Biochemist: The target is a cytoplasmic protein from Xanthomonadales: MTQVQTRMSRTSELSFNRQALASSQIAVCVYCLKEFQPSRITEWVDEGSGGETALCPFCDIDAVAGFNGEVDSAWVADEHRKQLEYK

The starting binder is a nanobody, numbered sequentially along its chain: EVQLVESGGGLVQTGGSLRLSCTASGSISILRQMGWYRQVPGTQYELVAGIDDGGTILYEDSVKGRFTISRDNAKNTLYLQMNSLKPEDTGMYYCAGRKMGRRILSWGQGTQVTVSS

This is the structural model for those sequences.
């Protein structure tokens, strides 16, 4: 039974993720698929709260998730597909 | 442009409850995020509760455990159940939504909530 000690890699949802991203090792945009340091995020949305949801610094889409350790490439690919269906 | 109409505000005593409704003129399923915001006159708007299209929810710290946000896509309606109301909750409550990415928030007309001591 491997999972009582499986590392959690994803640290955030795609929304309301400012605190989680601030403590994450890496950020991934599931729309444009770029990986980058969370410190590259300079713009946030969610009016009245000082910005709680990240915008990707490359494509400007609110589809950024955080990870520690490994990026879950299967999850990223599935989320990418979902983002394309919404356009 | 989606038009939003809030209702359900009113005057209640401290400790009372209200349920706010926000009905949309178009499908709310196209909105990435929706939320309830409030403003006391002369202050900035604050996000009270938000919900995204994947079901991720955020509450402002002062309302956690007392307020519940929900959305019913079939009825094109967003709800805010407000329990254990306090005078500090007094304000104009707005329903707003946004599409994917950096886009314009749509505001409703607002509904007044007044909590008397």
């Amino acid at each position: 039974m491997t999972q009582v000690q499986t590392r959690m890699s994803r640290t955030s949802e795609l929304s309301f993720n400012r605190q989680a991203l601030a403590s994450s090792q890496i950020a991934v945009c599931v729309y444009c698929l770029k990986e980058f340091q969370p410190s590259r995020i300079t713009e946030w949305v969610d009016e009245g709260s000082g910005g709680e949801t990240a915008l990707c610094p490359f494509c400007d889409i609110d589809a950024v998730a955080g990870f520690n350790g490994e990026v879950d490439s299967a999850w990223v690919a599935d989320e990418h597909r979902k983002q394309l269906e919404y356009k | 442009e989606v038009q939003l109409v809030e209702s359900g505000g009113g005057l209640v005593q401290t400790g009372g409850s209200l349920r706010l409704s926000c009905t949309a003129s178009g499908s709310i399923s196209i909105l990435r995020q929706m939320g309830w915001y409030r403003q006391v006159p002369g202050t900035q708007y604050e996000l009270v509760a938000g919900i995204d299209d994947g079901g991720t929810i955020l509450y402002e710290d002062s309302v956690k455990g007392r307020f519940t946000i929900s959305r019913d896509n079939a009825k094109n309606t967003l709800y805010l159940q407000m329990n254990s109301l306090k005078p500090e909750d007094t304000g104009m409550y707005y329903c707003a939504g946004r599409k994917m990415g950096r886009r314009i928030l749509s505001w409703g007309q607002g509904t007044q909530v007044t909590v008397s001591s």

Structural biologist: Every structure and binding effect here is a computed prediction rather than a measurement.

Biochemist: Would you expect the binder changes G50F, D53M and T56H to destabilise the complex?

Structural biologist: Yes, it is likely destabilised severely. In the starting CDR2 loop, T56 packs against target E13, while G50 and D53 graze target F16 and Y86. The larger side chains may crowd this surface, but the variant has no reliable pose to confirm that. The starting design remains our template.

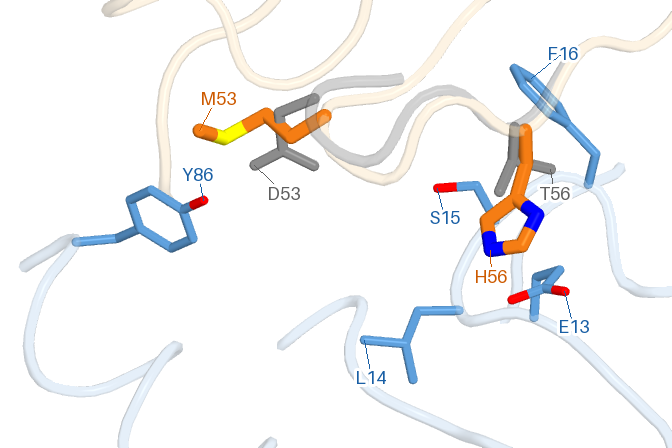
D53M and T56H overlaid on the earlier pose near target E13 and Y86, with old side chains gray, new ones orange and target residues blue. Only one of the repeated predictions is pictured each time, with dashes for its possible hydrogen bonds; the text counts only contacts that most of the models share.

Biochemist: What verdict would you give G50N with D52Q?

Structural biologist: Unfavourable; predicted binding drops sharply, with no convincing placement. Binder D52 hydrogen-bonds to target S15, and the longer, neutral glutamine may fit that hydroxyl poorly.

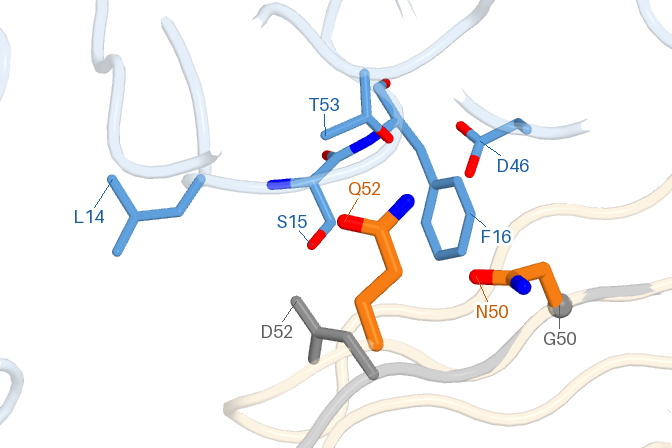
D52Q and G50N overlaid on the earlier pose near target S15 and F16.

Biochemist: Do I51T, G101F and L105I reduce affinity?

Structural biologist: Yes, predicted affinity falls steeply, and the pose is uncertain. Binder I51 and L105 contact little, but G101 in CDR3 makes a backbone hydrogen bond to target D62. A phenyl ring could obstruct that close approach.

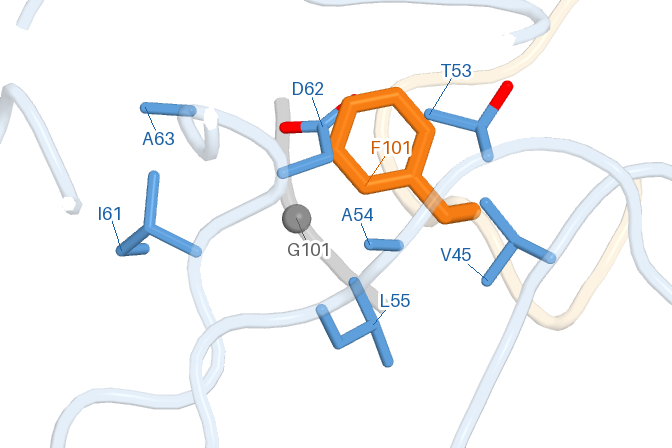
G101F overlaid on the earlier pose near target V45, L55 and D62.

Biochemist: Would I51L with L58Y destabilise the complex?

Structural biologist: No, it is likely stabilised greatly, and this becomes the template. Binder residue 51 still only brushes target F16. Y58 keeps leucine's contact with F16 and adds target G50 and G51, plausibly because glycines let a ring lie against their backbone. Binder framework residue Y37 also gains packing and a hydrogen bond with target D46. Neither change can be credited alone.

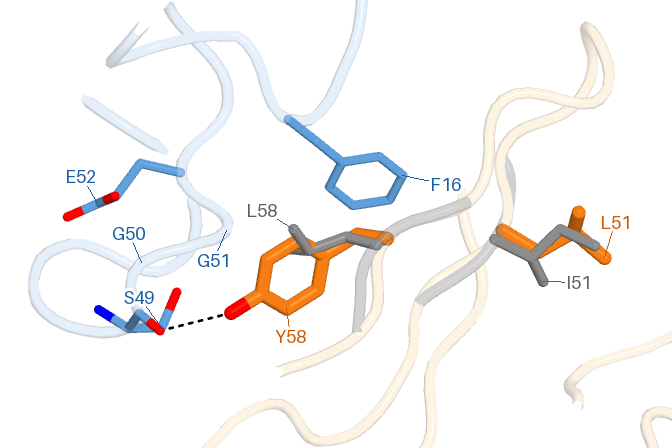
L58Y and I51L near target F16, G50 and G51.

Biochemist: How would you judge I57E with Y58D?

Structural biologist: Unfavourable; modelled binding is far weaker, with no dependable pose. Binder I57 skims target F16 and Y58 rests against it, so the changes probably put poorly accommodated charges beside a hydrophobic ring.

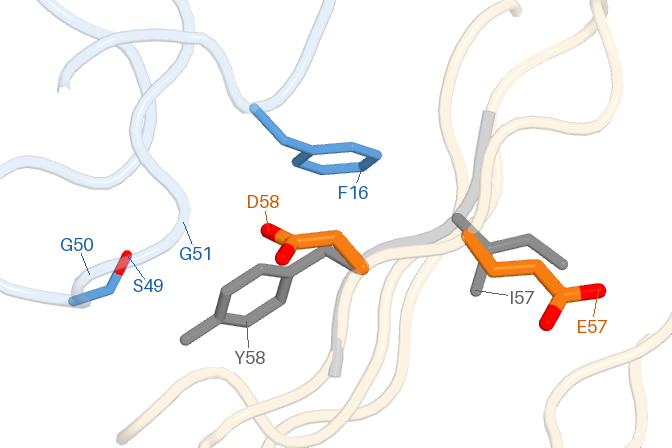
Y58D and I57E overlaid on the earlier pose near target F16, G50 and G51.

Biochemist: Do G50Y, D52E and M100F lower affinity?

Structural biologist: Yes, a large loss is predicted, leaving the new contacts uncertain. Binder M100 nestles among target Y31, I61, Q83 and Y86, where rigid phenylalanine may fit less well than flexible methionine. Enlarging binder G50 or lengthening D52 could also be responsible.

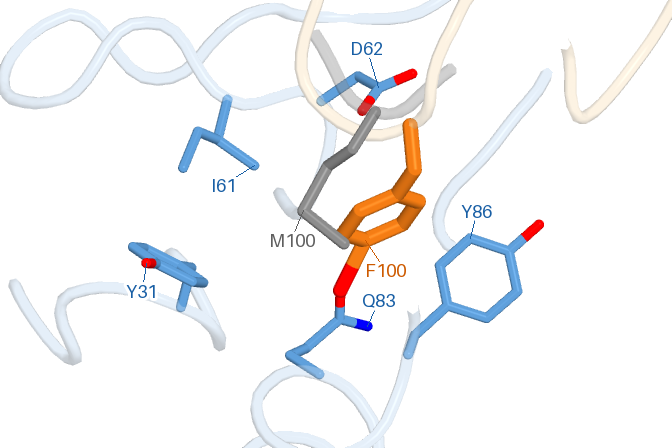
M100F among target Y31, I61, Q83 and Y86.

Biochemist: Would you expect R32Y, D52L and I57W to weaken the complex?

Structural biologist: Yes, it is predicted to be much weaker, and no clear pose emerges. Binder R32, in CDR1, forms a salt bridge with target D62 and hydrogen-bonds to its backbone and to target Q83. Tyrosine lacks that positive charge, and leucine's side chain cannot replace the bond to target S15.

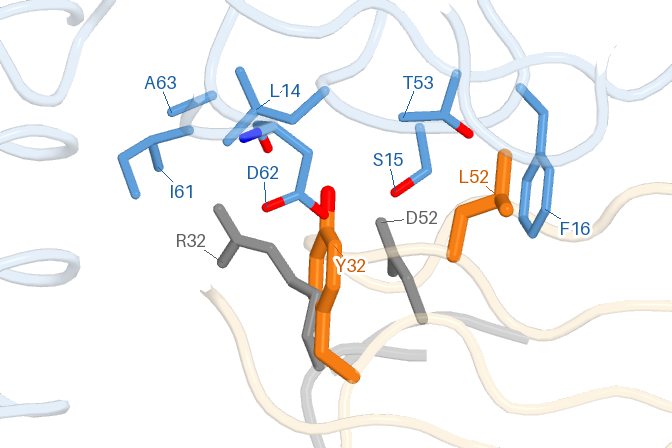
R32Y and D52L overlaid on the earlier pose near target S15 and D62.

Biochemist: What is your verdict on G50T, Y58D and G101Q?

Structural biologist: Unfavourable; expected binding plunges, without a trustworthy pose. The binder loses its ring against target F16 and gains side chains at two glycines, where room may be scarce.

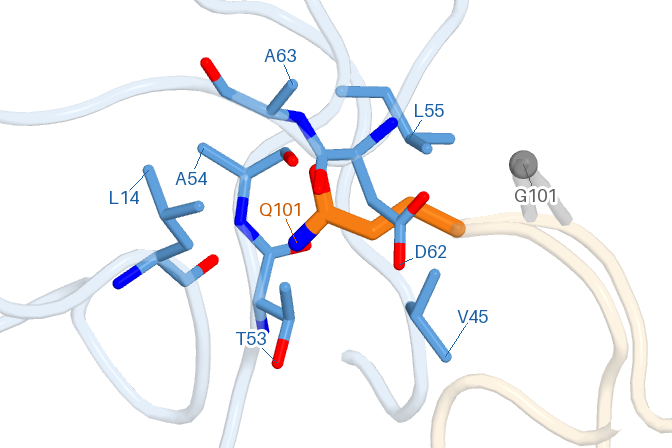
G101Q overlaid on the earlier pose near target T53, L55 and D62.

Biochemist: Do L51I, T56S and I57T reduce affinity?

Structural biologist: Yes, computed affinity is far lower, and placement is unreliable. Trimming binder residues 56 and 57 might loosen contact with target E13 and F16, but the contacts don't explain so large an effect.

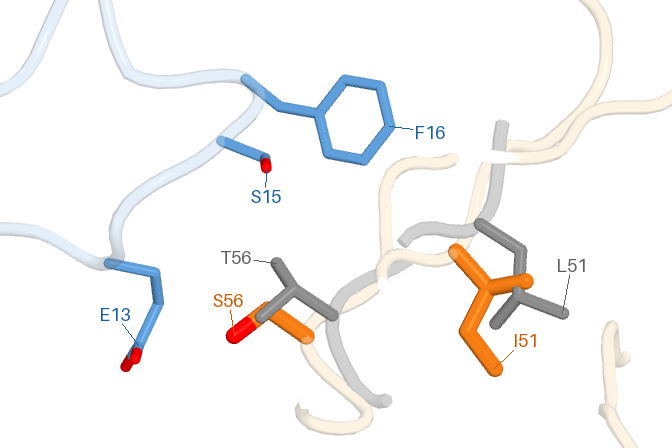
T56S and L51I near target E13, S15 and F16.

Biochemist: Would D53N with T56N destabilise the complex?

Structural biologist: Yes, likely by a wide margin, with no settled pose. In this template, D53 hydrogen-bonds to target Y86 and T56 lies against target E13. Asparagine may accept that bond more weakly than aspartate and pack differently from branched threonine.

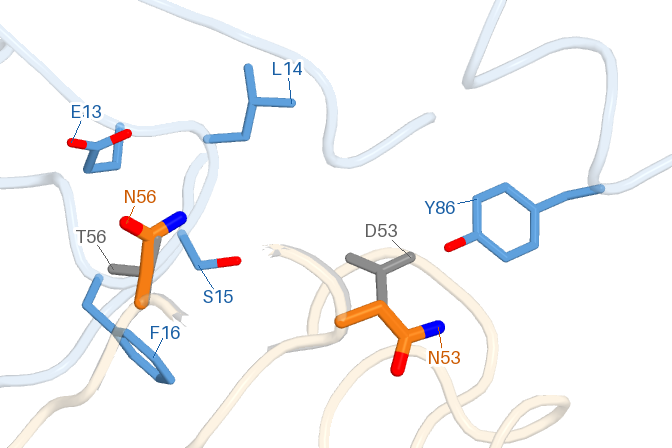
T56N and D53N overlaid on the earlier pose near target E13 and Y86.

Biochemist: What verdict would you give G54R with R102N?

Structural biologist: Favourable; predicted binding goes up, and both changes enter the template. Binder G54 has no stable contact, whereas R54 reaches target L14 and forms a salt bridge with target E79. N102 gives up arginine's bridges to target E43 and D60 and its packing against target L55. However, binder R103 takes over E43 and L55, which probably cushions the loss.

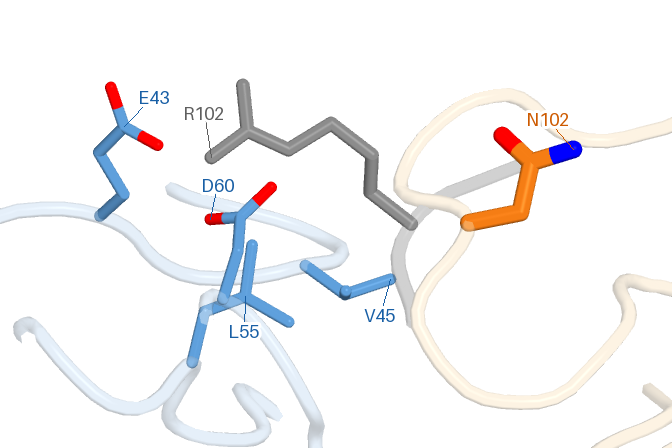
R102N near target E43, L55 and D60.

Biochemist: Does L51V with D52N lower affinity?

Structural biologist: Yes, the predicted drop is large, and the pose is unresolved. Binder L51 hardly meets target F16. Asparagine keeps roughly aspartate's shape, so charge may matter beside target S15, although valine could also disturb the loop.

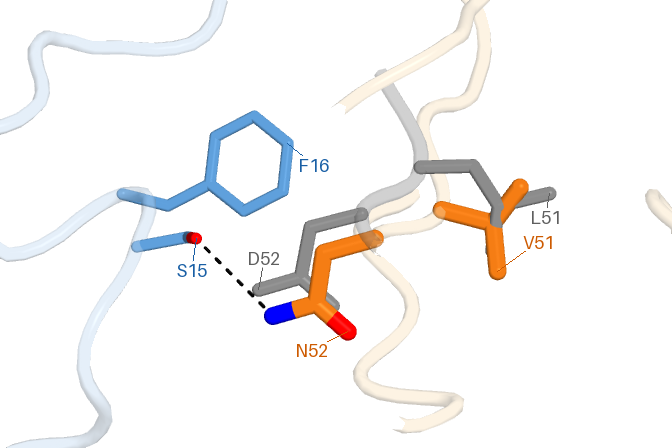
D52N and L51V near target S15 and F16.

Biochemist: Would you expect D52G with L105G to destabilise the complex?

Structural biologist: Yes, it is likely far less stable, with no credible placement. The changes remove the side chain bonding to target S15 and a marginal contact with target D46. Two glycines may also loosen the loops.

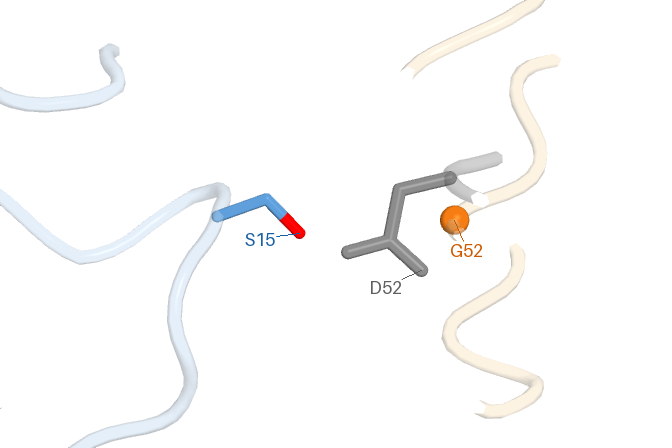
D52G beside target S15.

Biochemist: How do you rate Q33L, Y58L and I104D?

Structural biologist: Favourable; modelled binding rises, making this the template. Binder residue 33 trades its hydrogen bond to target D46 for packing against target E47, while staying against target F16, a natural partner for leucine. L58 keeps F16 but releases the target's glycines, and binder residue 104 has no lasting contact either way.

The framework adjusts too: binder Y37 moves its hydrogen bond from target D46 to the target E47 backbone, and binder L47 shifts from target G51 to E47 and G48. The gain may come from this overall repacking.

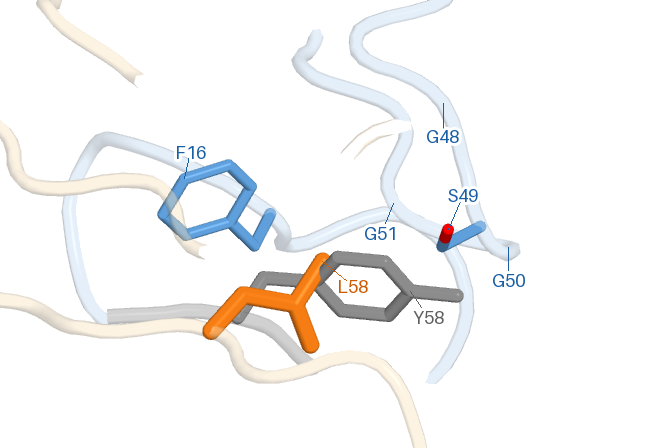
Y58L near target F16, G50 and G51.

Biochemist: Do L33W, D52F and D53E reduce affinity?

Structural biologist: Yes, expected affinity falls heavily, and the binder cannot be placed reliably. Two bulky rings may crowd target S15 and F16, while glutamate could misalign the bond to target Y86.

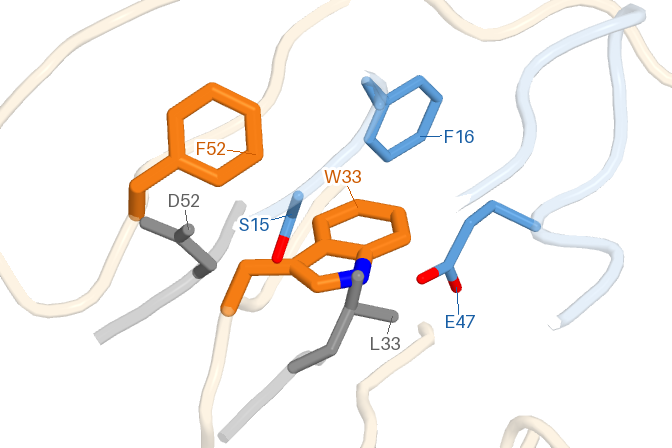
L33W and D52F near target S15, F16 and E47.

Biochemist: Would D53E with T56V destabilise the complex?

Structural biologist: Yes, it is likely destabilised. Binder V56 preserves threonine's packing against target E13 and F16. E53 still touches target Y86 but loses the hydrogen bond, perhaps because it is one carbon longer. Added packing of binder R32 and E60 against target D62 and S49, respectively, apparently fails to compensate.

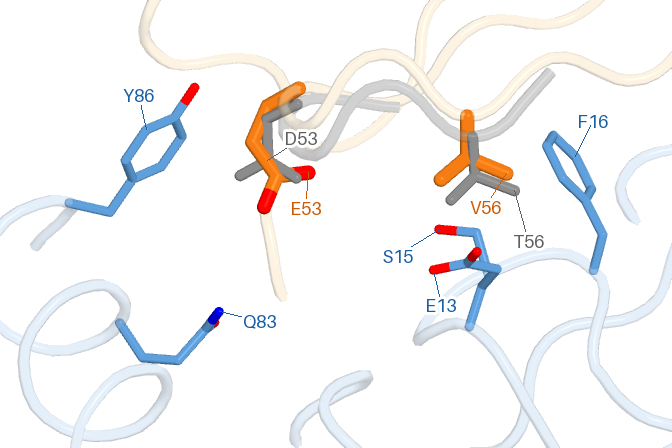
T56V and D53E near target E13, F16 and Y86.

Biochemist: What is your verdict on L33R with L58R?

Structural biologist: Unfavourable; predicted binding goes far down. Both arginines retain contact with target F16. Binder R33 even adds a salt bridge to target E47, while R58 touches target G51 and bonds to the target S49 backbone. These contacts don't explain the loss, though partly burying two charges beside F16 might.

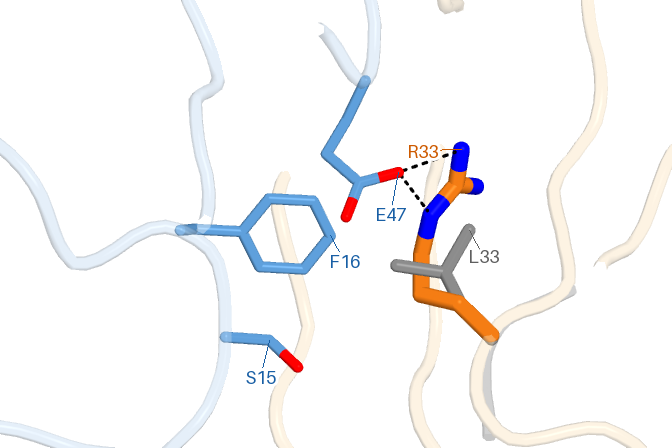
L33R near target F16 and E47.

Biochemist: Do L33Y, D53Y and R103Y lower affinity?

Structural biologist: Yes, they are predicted to lower it. Binder Y33 keeps leucine's partners, and Y53 stays against target Y86 but hydrogen-bonds to target Q83 instead. Y103 exchanges salt bridges with target E43 and D60 for wider packing and bonds to the backbone of target D60 and D62. Binder G101 loses its bond to D62, and other packing shifts. This acidic patch may prefer a positive charge.

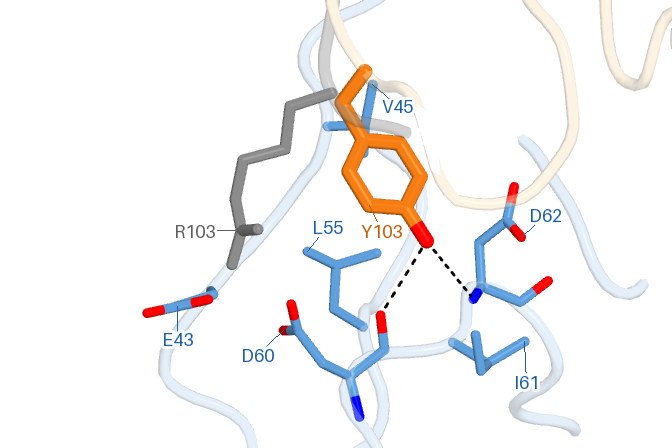
R103Y near target E43, L55, D60 and D62.

Biochemist: Would you expect D52N, D53E and R98I to destabilise the complex?

Structural biologist: Yes, it is predicted to be far less stable, with no well-defined pose. Binder R98, in CDR3, lies against target V45 and forms salt bridges with target E47 and D62, which uncharged isoleucine cannot make. Replacing both aspartates may also weaken the hydrogen bonds to target S15 and Y86, so no single change can be blamed.

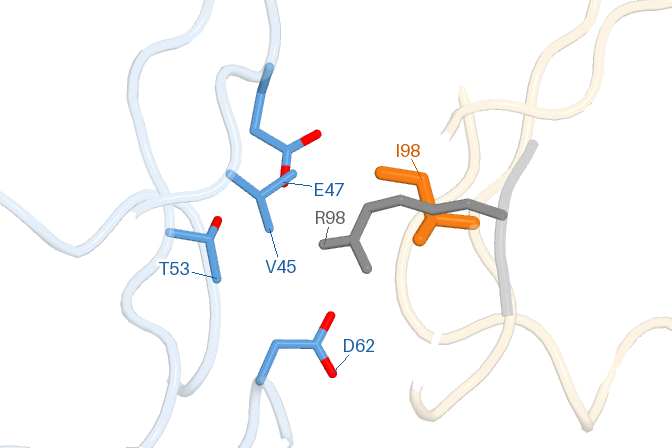
R98I near target V45, E47 and D62.

Biochemist: Which design comes out best overall?

Structural biologist: The template carrying Q33L, I51L, G54R, R102N and I104D, with position 58 back to leucine. It has a confidently modelled interface and is predicted to bind far better than the start.

Its sequence is: EVQLVESGGGLVQTGGSLRLSCTASGSISILRLMGWYRQVPGTQYELVAGLDDRGTILYEDSVKGRFTISRDNAKNTLYLQMNSLKPEDTGMYYCAGRKMGNRDLSWGQGTQVTVSS

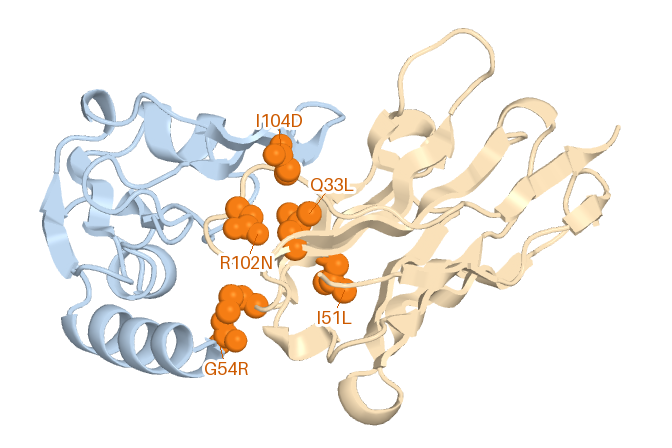
The whole final complex, with the target pale blue, the binder pale orange and side chains that differ from the start as orange spheres.

Biochemist: What does this target want from a binder?

Structural biologist: The predictions favour arginines facing its acidic residues: binder R32 at target D62, R98 at E47 and D62, R103 at E43 and D60, and R54 at E79, despite target K82 nearby. They favour hydrophobic packing from binder L33 and leucine or tyrosine at 58 around target F16, and from M100 against target Y31 and I61. Short polar side chains suit CDR2, with binder D52 and D53 bonding to target S15 and Y86, and T56 resting against target E13. Binder framework residues Y37 and L47 hold the target stretch from E47 to S49.

The predictions disfavour replacing binder D52, enlarging binder G50 or G101, and putting charge at binder position 58. Because every variant combines changes, these preferences for individual positions remain inferences.